Researcher: Which surface does this antibody Fv cover on its target, a methylated-DNA-[protein]-cysteine S-methyltransferase DNA binding domain-containing protein from the Terrabacteria group?

Target: MADKGFFGRVYDVVRQVPRGRVATYGQVAAMTGEPRRARYVGFAMHQSPGMAGGVPCHRIVFADGRLAPGFAFGGPDAQRDLLEGEGVGFLPDGRVDLAHFRWEA

Starting Fv: VH: EVQLVQSGAEVKKPGSSVKVSCKASGYDITEDPLHWVRQAPGQGLEWIGEILPGVDHTKYNQKFKDRATLTVDKSTSTAYMELSSLRSEDTAVYYCARLEFTFFIPALAVWGQGTLVTVSS VL: DIQMTQSPSSVSASVGDRVTITCKASQSIGNYLAWYQQKPGKSPKLLIYKASSLQSGVPSRFSDSGSGTDFTLTISSLQPEDFATYFCQQYLGGIITFGGGTKVEIK

The predicted pose of the binder on its target:
Amino acid sequence: MADKGFFGRVYDVVRQVPRGRVATYGQVAAMTGEPRRARYVGFAMHQSPGMAGGVPCHRIVFADGRLAPGFAFGGPDAQRDLLEGEGVGFLPDGRVDLAHFRWEA
Amino acid sequence: EVQLVQSGAEVKKPGSSVKVSCKASGYDITEDPLHWVRQAPGQGLEWIGEILPGVDHTKYNQKFKDRATLTVDKSTSTAYMELSSLRSEDTAVYYCARLEFTFFIPALAVWGQGTLVTVSS
Amino acid sequence: DIQMTQSPSSVSASVGDRVTITCKASQSIGNYLAWYQQKPGKSPKLLIYKASSLQSGVPSRFSDSGSGTDFTLTISSLQPEDFATYFCQQYLGGIITFGGGTKVEIK
Repeated sequence: MADKGFFGRVYDVVRQVPRGRVATYGQVAAMTGEPRRARYVGFAMHQSPGMAGGVPCHRIVFADGRLAPGFAFGGPDAQRDLLEGEGVGFLPDGRVDLAHFRWEA
Repeated sequence: EVQLVQSGAEVKKPGSSVKVSCKASGYDITEDPLHWVRQAPGQGLEWIGEILPGVDHTKYNQKFKDRATLTVDKSTSTAYMELSSLRSEDTAVYYCARLEFTFFIPALAVWGQGTLVTVSS
Repeated sequence: DIQMTQSPSSVSASVGDRVTITCKASQSIGNYLAWYQQKPGKSPKLLIYKASSLQSGVPSRFSDSGSGTDFTLTISSLQPEDFATYFCQQYLGGIITFGGGTKVEIK
């Protein structure tokens, strides 16, 4: 198997997150074999090839269900719109309802 | 206190290589990405590349991808930038800088003091 | 690659003046732009990130505005210590691009 590097492994994991589900940065980091590198997962998402490369970065959220404030998604409003369009539910405070929508790989 | 301390000035001949060091202190060098930026005399800033110490990631400005090599020695908390096939237009101050990546907002918050590399025949 | 066109290249102003520096991106970069100050012989210093957030310790006379492609840095009341060169910086797709710089000179 060709070595695709850490970013490639991150994108492979994120591609597995199904429509209508979310994963956390820490969950993605653990699945790449780098459980302590959730910050680097965030950095990889910022450089993602995006939907054009089949990487659904909008499905990745913080451990408490907060959305990403970064411009890669057009901000949290854009990320929320994409997730709601997939049927993802939110708590009253704007966080994703992780109890019902977190991806169980 | 977070600091990046770079190696001293160098004078090089065209065609040779230079390896500039950047020693990190006050934090674990594997916490954040490091970037290298240069500035020719009287000119603006030019990005060379980035390295994520602790994982297998480097990225280079296309202008430098065939000549620049970024590495980190985690045991000494020291990053290195090597530039080969030097030309006179490579004369510049070379900086290392730590990327602060809070909430997907990348900015170069901590800079080394700079290393002057002079390339002359 | 995204080009950052910064203007003016230099400006002469008096203490107390309002100074405005602009950067234009060749394509939308959202509202995530950083501004740096560099004094002669020194490393650049981060002033503003996220196109609106002041770095700790930066005087409130520094502000920025804009989104998408057009951004400005404003110094509301120029002080003697503000004599420096200012750079904008974008970071889209893992590629850093700097503006060409604006040298602010005190009359």

Modeller: It covers a helical patch rich in aromatic side chains and arginines, plus neighbouring loops. Every structure and verdict here is computed, with no experiment behind it. Numbering is sequential along each chain; H: and L: mark the antibody's heavy and light chains, and unprefixed residues are the target's.

Researcher: What does H:Gly54→Glu/L:Tyr32→Asn do?

Modeller: The glycine grazes Glu34 and Arg37, the tyrosine Gly70 and Phe71. The pair is predicted to boost binding, making this variant the incumbent. H:Glu54 forms a salt bridge with Arg37 and rests on Tyr40, while L:Asn32 hydrogen-bonds to His46 and the Ala72 backbone. Either polar pairing could explain the gain.

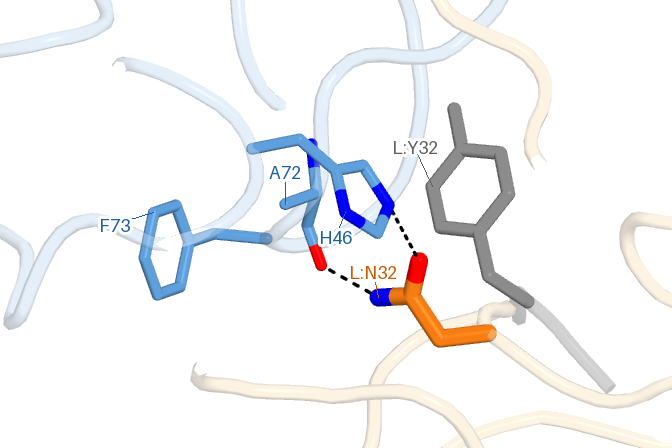
L:Tyr32→Asn beside His46, Ala72 and Phe73, with the old side chain gray, the new orange and the target blue. The close-ups each come from a single predicted structure, whose polar contacts are dashed; the description keeps to bonds found in a majority of the models.

Researcher: And H:Glu54→Ile/H:Phe104→Val/L:Asn32→Arg?

Modeller: That replaces both new residues, plus a ring lying against Tyr25, Gly42 and Phe62. The variant underperforms in silico. L:Arg32 still bonds to His46, but the Arg37 salt bridge disappears and H:Val104 makes no lasting contact, probably being too short.

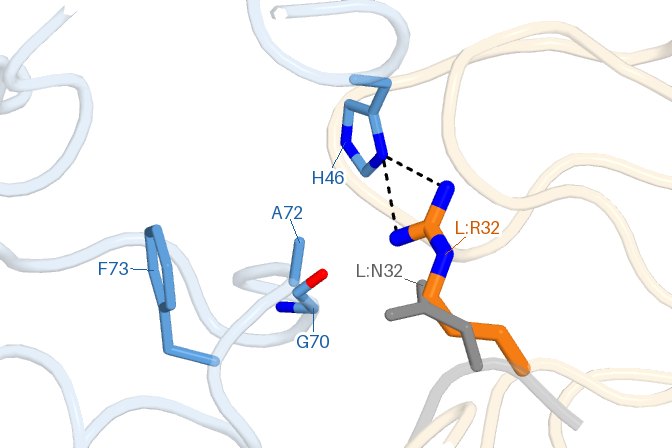
L:Asn32→Arg with His46, Gly70, Ala72 and Phe73.

Researcher: What about H:Glu54→Trp/H:Leu99→Val?

Modeller: The glutamate pairs with Arg37; the leucine only brushes Phe43. The predicted effect is strongly negative. H:Trp54 spreads over Phe6, Glu34, Arg37 and Tyr40, H:Val99 loses touch, and the antibody shifts. Added bulk may disturb the fit while sacrificing the charge pair.

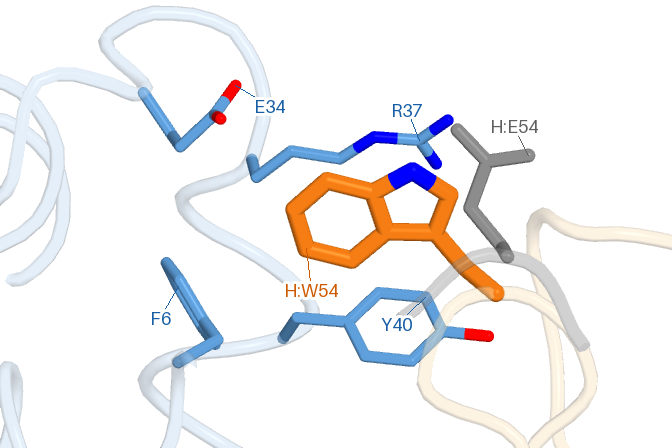
H:Glu54→Trp among Phe6, Glu34, Arg37 and Tyr40.

Researcher: How does H:Val55→Leu/H:Phe103→Leu/L:Gly93→Ser fare?

Modeller: H:Val55 nestles among Phe6, Phe7, Arg37 and Tyr40, H:Phe103 meets Pro69 and Gly70, and L:Gly93 skims His46 and Gln47. Predicted binding is about unchanged, so the incumbent stays. H:Leu55 keeps the same neighbours, H:Leu103 loosens, and L:Ser93 gains a backbone hydrogen bond with His46, perhaps an even trade.

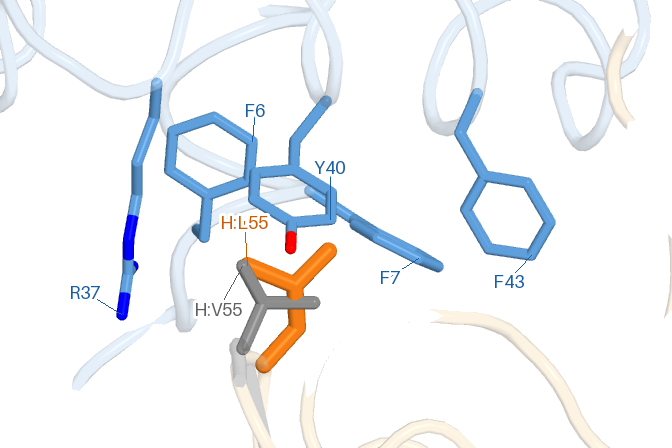
H:Val55→Leu with Phe6, Phe7, Arg37 and Tyr40.

Researcher: And H:Phe101→Val/L:Leu92→Ala?

Modeller: The ring lies against Gly42, Phe43 and His46, the leucine against Ala72. This is a poorer predicted binder. H:Val101 offers only a backbone hydrogen bond to Arg39, and L:Ala92 has no stable partner. Lost nonpolar packing is the likely cost.

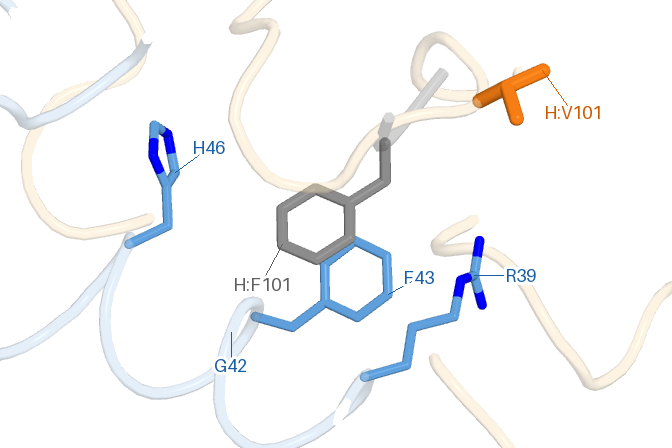
H:Phe101→Val near Arg39, Gly42, Phe43 and His46.

Researcher: What happens with H:Pro33→Val/L:Gly94→Tyr?

Modeller: The proline sits on Phe43; the glycine hardly reaches Gln47. Together the mutations are predicted to diminish binding sharply. Both replacements keep those contacts, which leaves the drop poorly explained, though light-chain hydrogen bonds to His46 and Gln47 vanish elsewhere. Altered loop shape is one possibility.

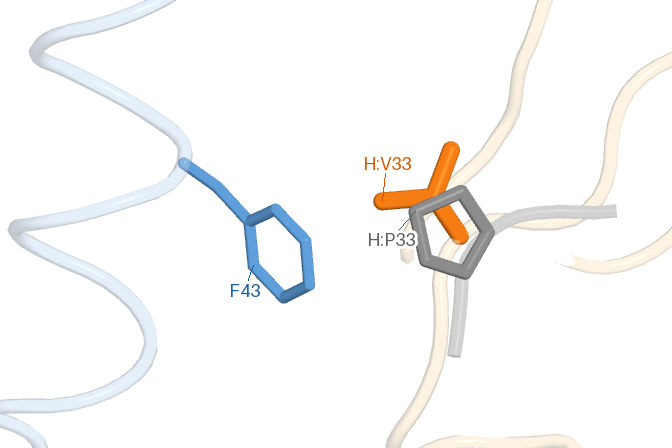
H:Pro33→Val beside Phe43.

Researcher: And H:Glu54→Asp/H:Pro106→Phe?

Modeller: The glutamate engages Arg37 and Tyr40, the proline His46. The variant ties in silico and is not kept. H:Asp54 lacks the salt bridge but hydrogen-bonds to Tyr40, and H:Phe106 still covers His46. The bridge seems dispensable here, or its loss is offset.

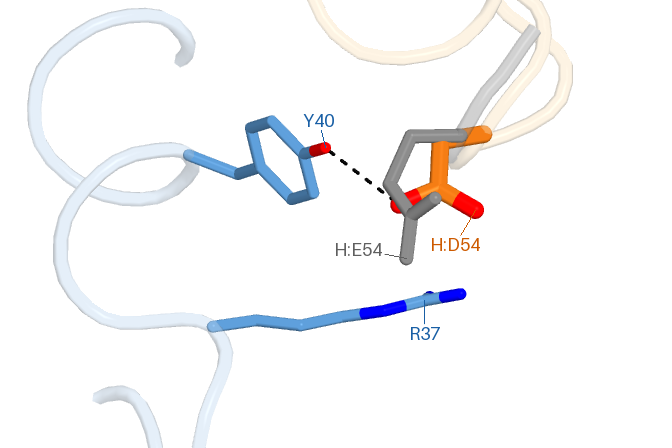
H:Glu54→Asp with Arg37 and Tyr40.

Researcher: What of H:Lys59→Thr/L:Lys50→Asn?

Modeller: H:Lys59 just brushes Gln47, and L:Lys50 has no regular partner. The predicted effect is negative. Both replacements make only glancing contact, while H:Phe101 leaves Gly42 and Phe43 and H:Ile105 leaves Pro69, so the harm may be indirect.

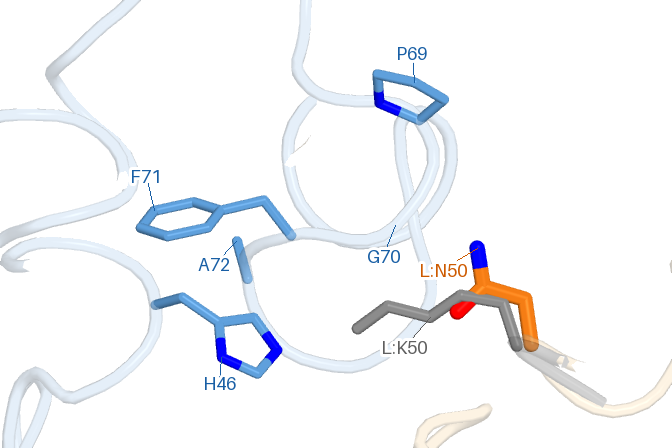
L:Lys50→Asn near His46 and the loop from Pro69 to Ala72.

Researcher: How about H:Thr102→Glu/H:Pro106→Phe/L:Gly93→Phe?

Modeller: The threonine has no lasting contact, the proline meets His46, and the glycine skims His46 and Gln47. This variant outperforms in silico and becomes the incumbent. H:Glu102 forms a salt bridge with Arg39, and H:Phe106 covers Phe43 and His46. L:Phe93 reaches Pro49 and Phe73 while bonding backbone to backbone with His46. Charge matching and nonpolar burial plausibly both help, though no mutation is isolated.

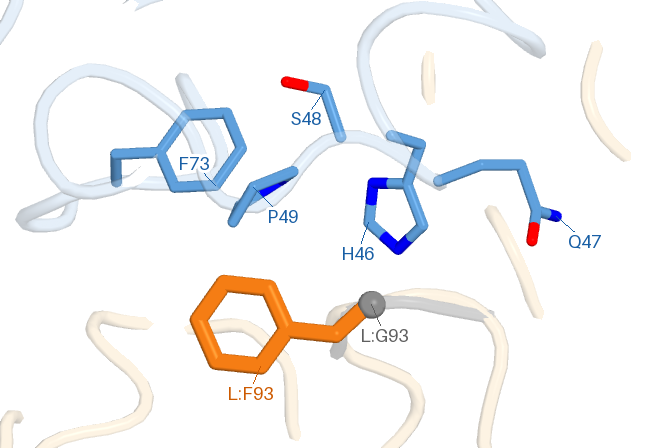
L:Gly93→Phe with His46, Pro49 and Phe73.

Researcher: And H:Val55→Leu/L:Phe93→Ile?

Modeller: The valine sits by Phe6, Phe7, Arg37 and Tyr40, the ring by Pro49 and Phe73. The predicted effect is neutral, so neither is adopted. H:Leu55 again preserves its contacts, and L:Ile93 trades Phe73 for Ser48 while keeping the backbone bond. Both sites appear to accept another hydrophobic residue.

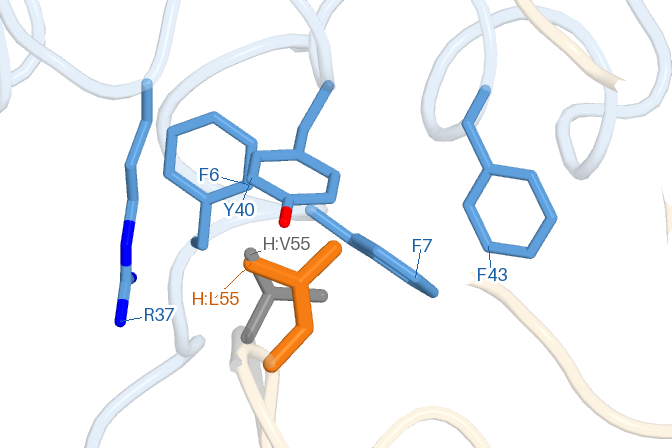
H:Val55→Leu among Phe6, Phe7, Tyr40 and Phe43.

Researcher: What does H:Phe101→Val/L:Asn31→Leu/L:Gly94→Asp do?

Modeller: H:Phe101 now lies against Arg39, Tyr40 and Phe43. L:Asn31 grazes Gly70, Gly75 and Pro76, and L:Gly94 His46 and Gln47. The result is a far poorer predicted binder. L:Asp94 engages His46 and Gln47, but H:Val101 and L:Leu31 disengage and H:Glu102 loses its salt bridge. A second setback involving H:Val101 suggests, without proving, that the ring matters.

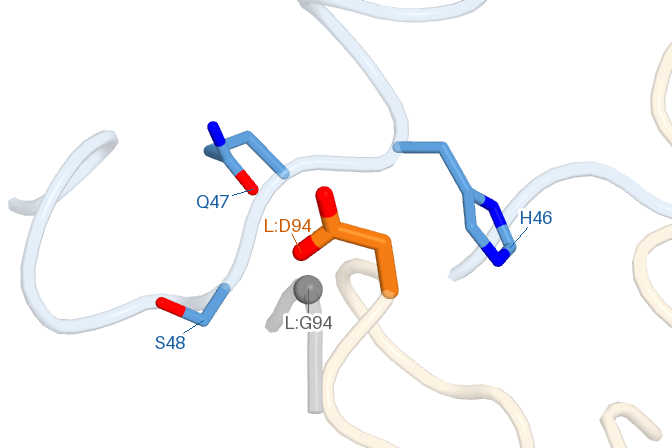
L:Gly94→Asp beside His46, Gln47 and Ser48.

Researcher: And H:Glu50→Tyr/L:Gly30→Leu?

Modeller: The glutamate hydrogen-bonds to Gln47; the glycine skims Gly74 and Gly75. The pair is predicted to diminish binding. H:Tyr50 keeps that bond and adds Phe43, and L:Leu30 reaches Ala72 and Gly74. However, H:Glu102 loses its salt bridge, H:Val55 leaves Phe7 and H:His57 leaves Phe43, so the larger residues may displace more useful contacts.

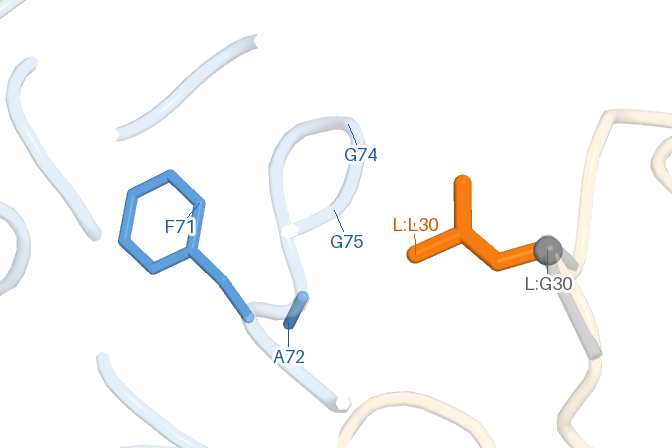
L:Gly30→Leu with Phe71, Ala72, Gly74 and Gly75.

Researcher: How does H:Val55→Tyr/H:His57→Tyr compare?

Modeller: The valine touches Phe6, Phe7, Arg37 and Tyr40, the histidine Phe7 and Phe43. In silico, the variant underperforms. The tyrosines retain those aromatic neighbours and H:Tyr55 hydrogen-bonds to Arg37, but H:Glu54 loses its backbone bond to Arg37 and its hold on Tyr40. Two large rings may crowd this loop.

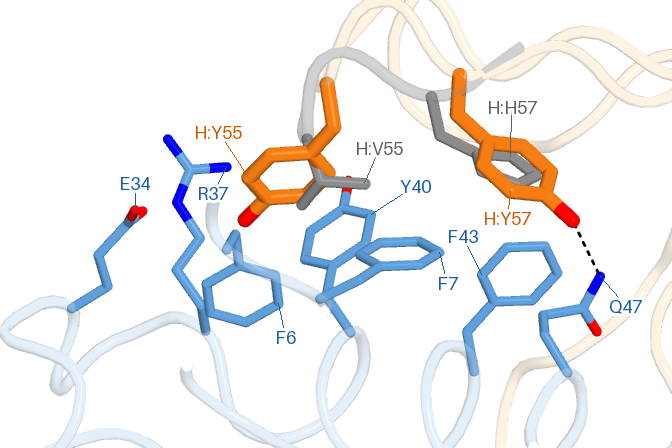
H:Val55→Tyr/H:His57→Tyr with Phe6, Phe7, Arg37, Tyr40 and Phe43.

Researcher: And H:Phe104→Met/H:Ala107→Lys?

Modeller: The ring contacts Tyr25, Gly42, Phe62, Ala68 and Pro69; the alanine has no stable partner. This is a better predicted binder and the new incumbent. H:Met104 keeps all but Pro69, which H:Ile105 and L:Lys50 take up, and H:Phe103 reaches Phe62. Flexible methionine may let the loop settle, although H:Lys107 could contribute without direct contact.

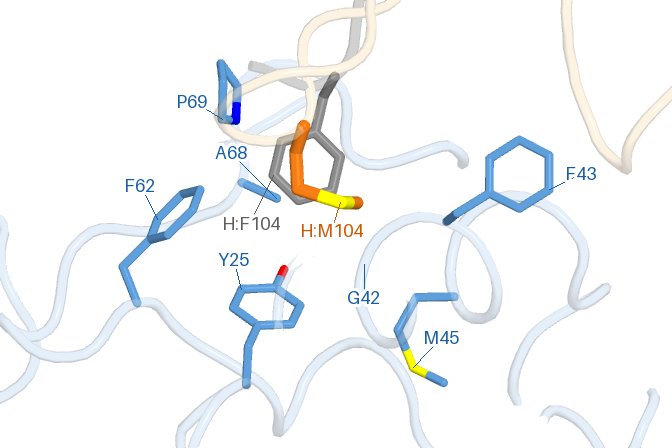
H:Phe104→Met among Tyr25, Gly42, Phe62, Ala68 and Pro69.

Researcher: What about L:Asn32→Thr/L:Gly94→Leu?

Modeller: L:Asn32 now only brushes His46 and Gly70 through Ala72, while L:Gly94 skims His46 and Gln47. Predicted binding holds level, and the incumbent stays. L:Thr32 remains peripheral and L:Leu94 meets Phe43 and His46, but lost hydrogen bonds from H:Glu50 to Gln47 and L:Tyr91 to His46 may cancel that gain.

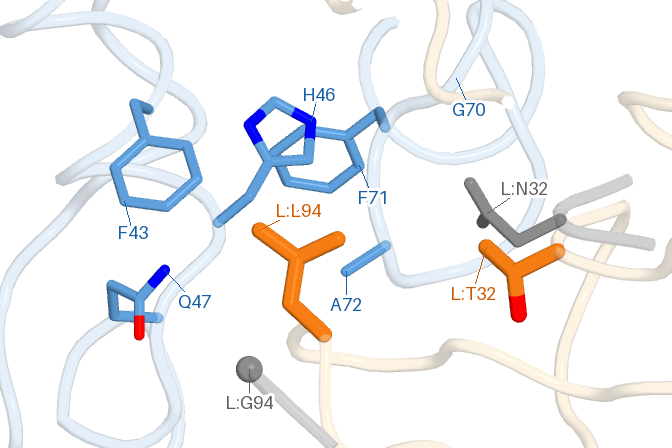
L:Asn32→Thr/L:Gly94→Leu near Phe43, His46, Gln47, Gly70 and Ala72.

Researcher: And H:Phe103→Arg/H:Met104→Leu?

Modeller: Both old residues touch Phe62, and the methionine also Tyr25, Gly42 and Ala68. The variant performs about equally in silico and is not adopted. H:Leu104 keeps all but Ala68, probably an adequate substitute. H:Arg103 sits near the like-charged Arg66 with no evident net penalty.

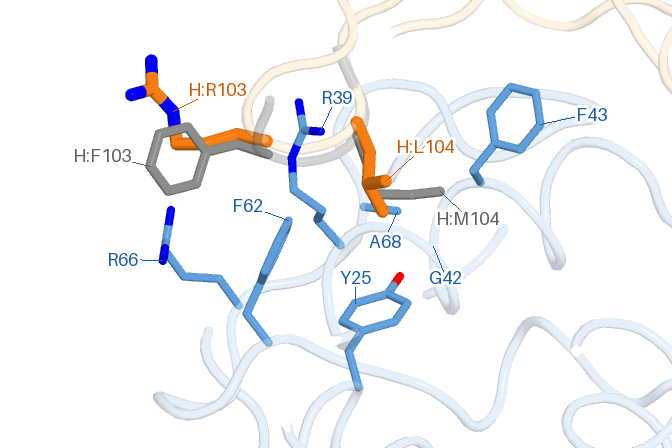
H:Phe103→Arg/H:Met104→Leu with Tyr25, Gly42, Phe62 and Arg66.

Researcher: Which design is best overall?

Modeller: The one carrying H:Gly54→Glu/H:Thr102→Glu/H:Phe104→Met/H:Pro106→Phe/H:Ala107→Lys/L:Tyr32→Asn/L:Gly93→Phe. It is a far better predicted binder than the start, with a confidently modelled interface.

Final Fv: VH: EVQLVQSGAEVKKPGSSVKVSCKASGYDITEDPLHWVRQAPGQGLEWIGEILPEVDHTKYNQKFKDRATLTVDKSTSTAYMELSSLRSEDTAVYYCARLEFEFMIFKLAVWGQGTLVTVSS VL: DIQMTQSPSSVSASVGDRVTITCKASQSIGNNLAWYQQKPGKSPKLLIYKASSLQSGVPSRFSDSGSGTDFTLTISSLQPEDFATYFCQQYLFGIITFGGGTKVEIK

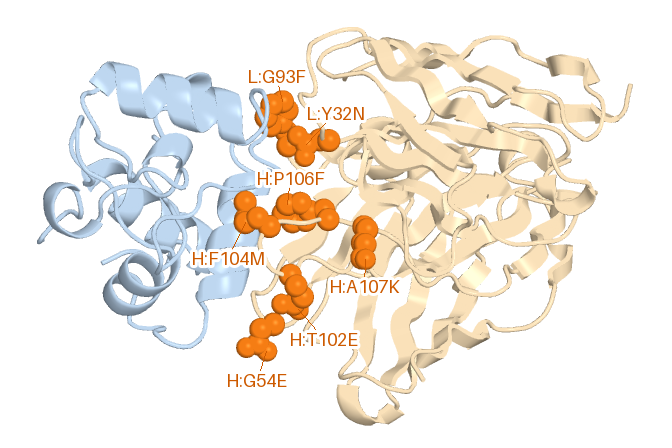
The final complex, target pale blue and antibody pale orange, with mutated side chains as orange spheres.

Researcher: So what does this target want from a binder?

Modeller: The predictions favor a hydrophobic core with acidic partners for the arginines, though mutations come in groups, so individual credit is inferred. H:Pro33, H:Leu52, H:Val55, H:His57 and H:Phe101 cover the aromatic face of Phe6, Phe7, Tyr40 and Phe43, while H:Glu54 and H:Glu102 pair with Arg37 and Arg39. The patch around Tyr25 and Phe62 appears to suit methionine or leucine at H:104, and Pro49 suits phenylalanine or isoleucine at L:93. H:Phe106 and L:Tyr91 rest against His46, and H:Glu50 and L:Tyr91 hydrogen-bond to Gln47.

The predictions disfavor variants that shrink H:101 or H:104 to valine, make H:54 hydrophobic, or put tyrosines at H:50, H:55 and H:57. Replacing H:Pro33 with L:Gly94, or H:Lys59 with L:Lys50, in the same variant also looks risky. Extra contact alone is not enough: a new side chain seems to help most when the existing packing and charge pairs survive.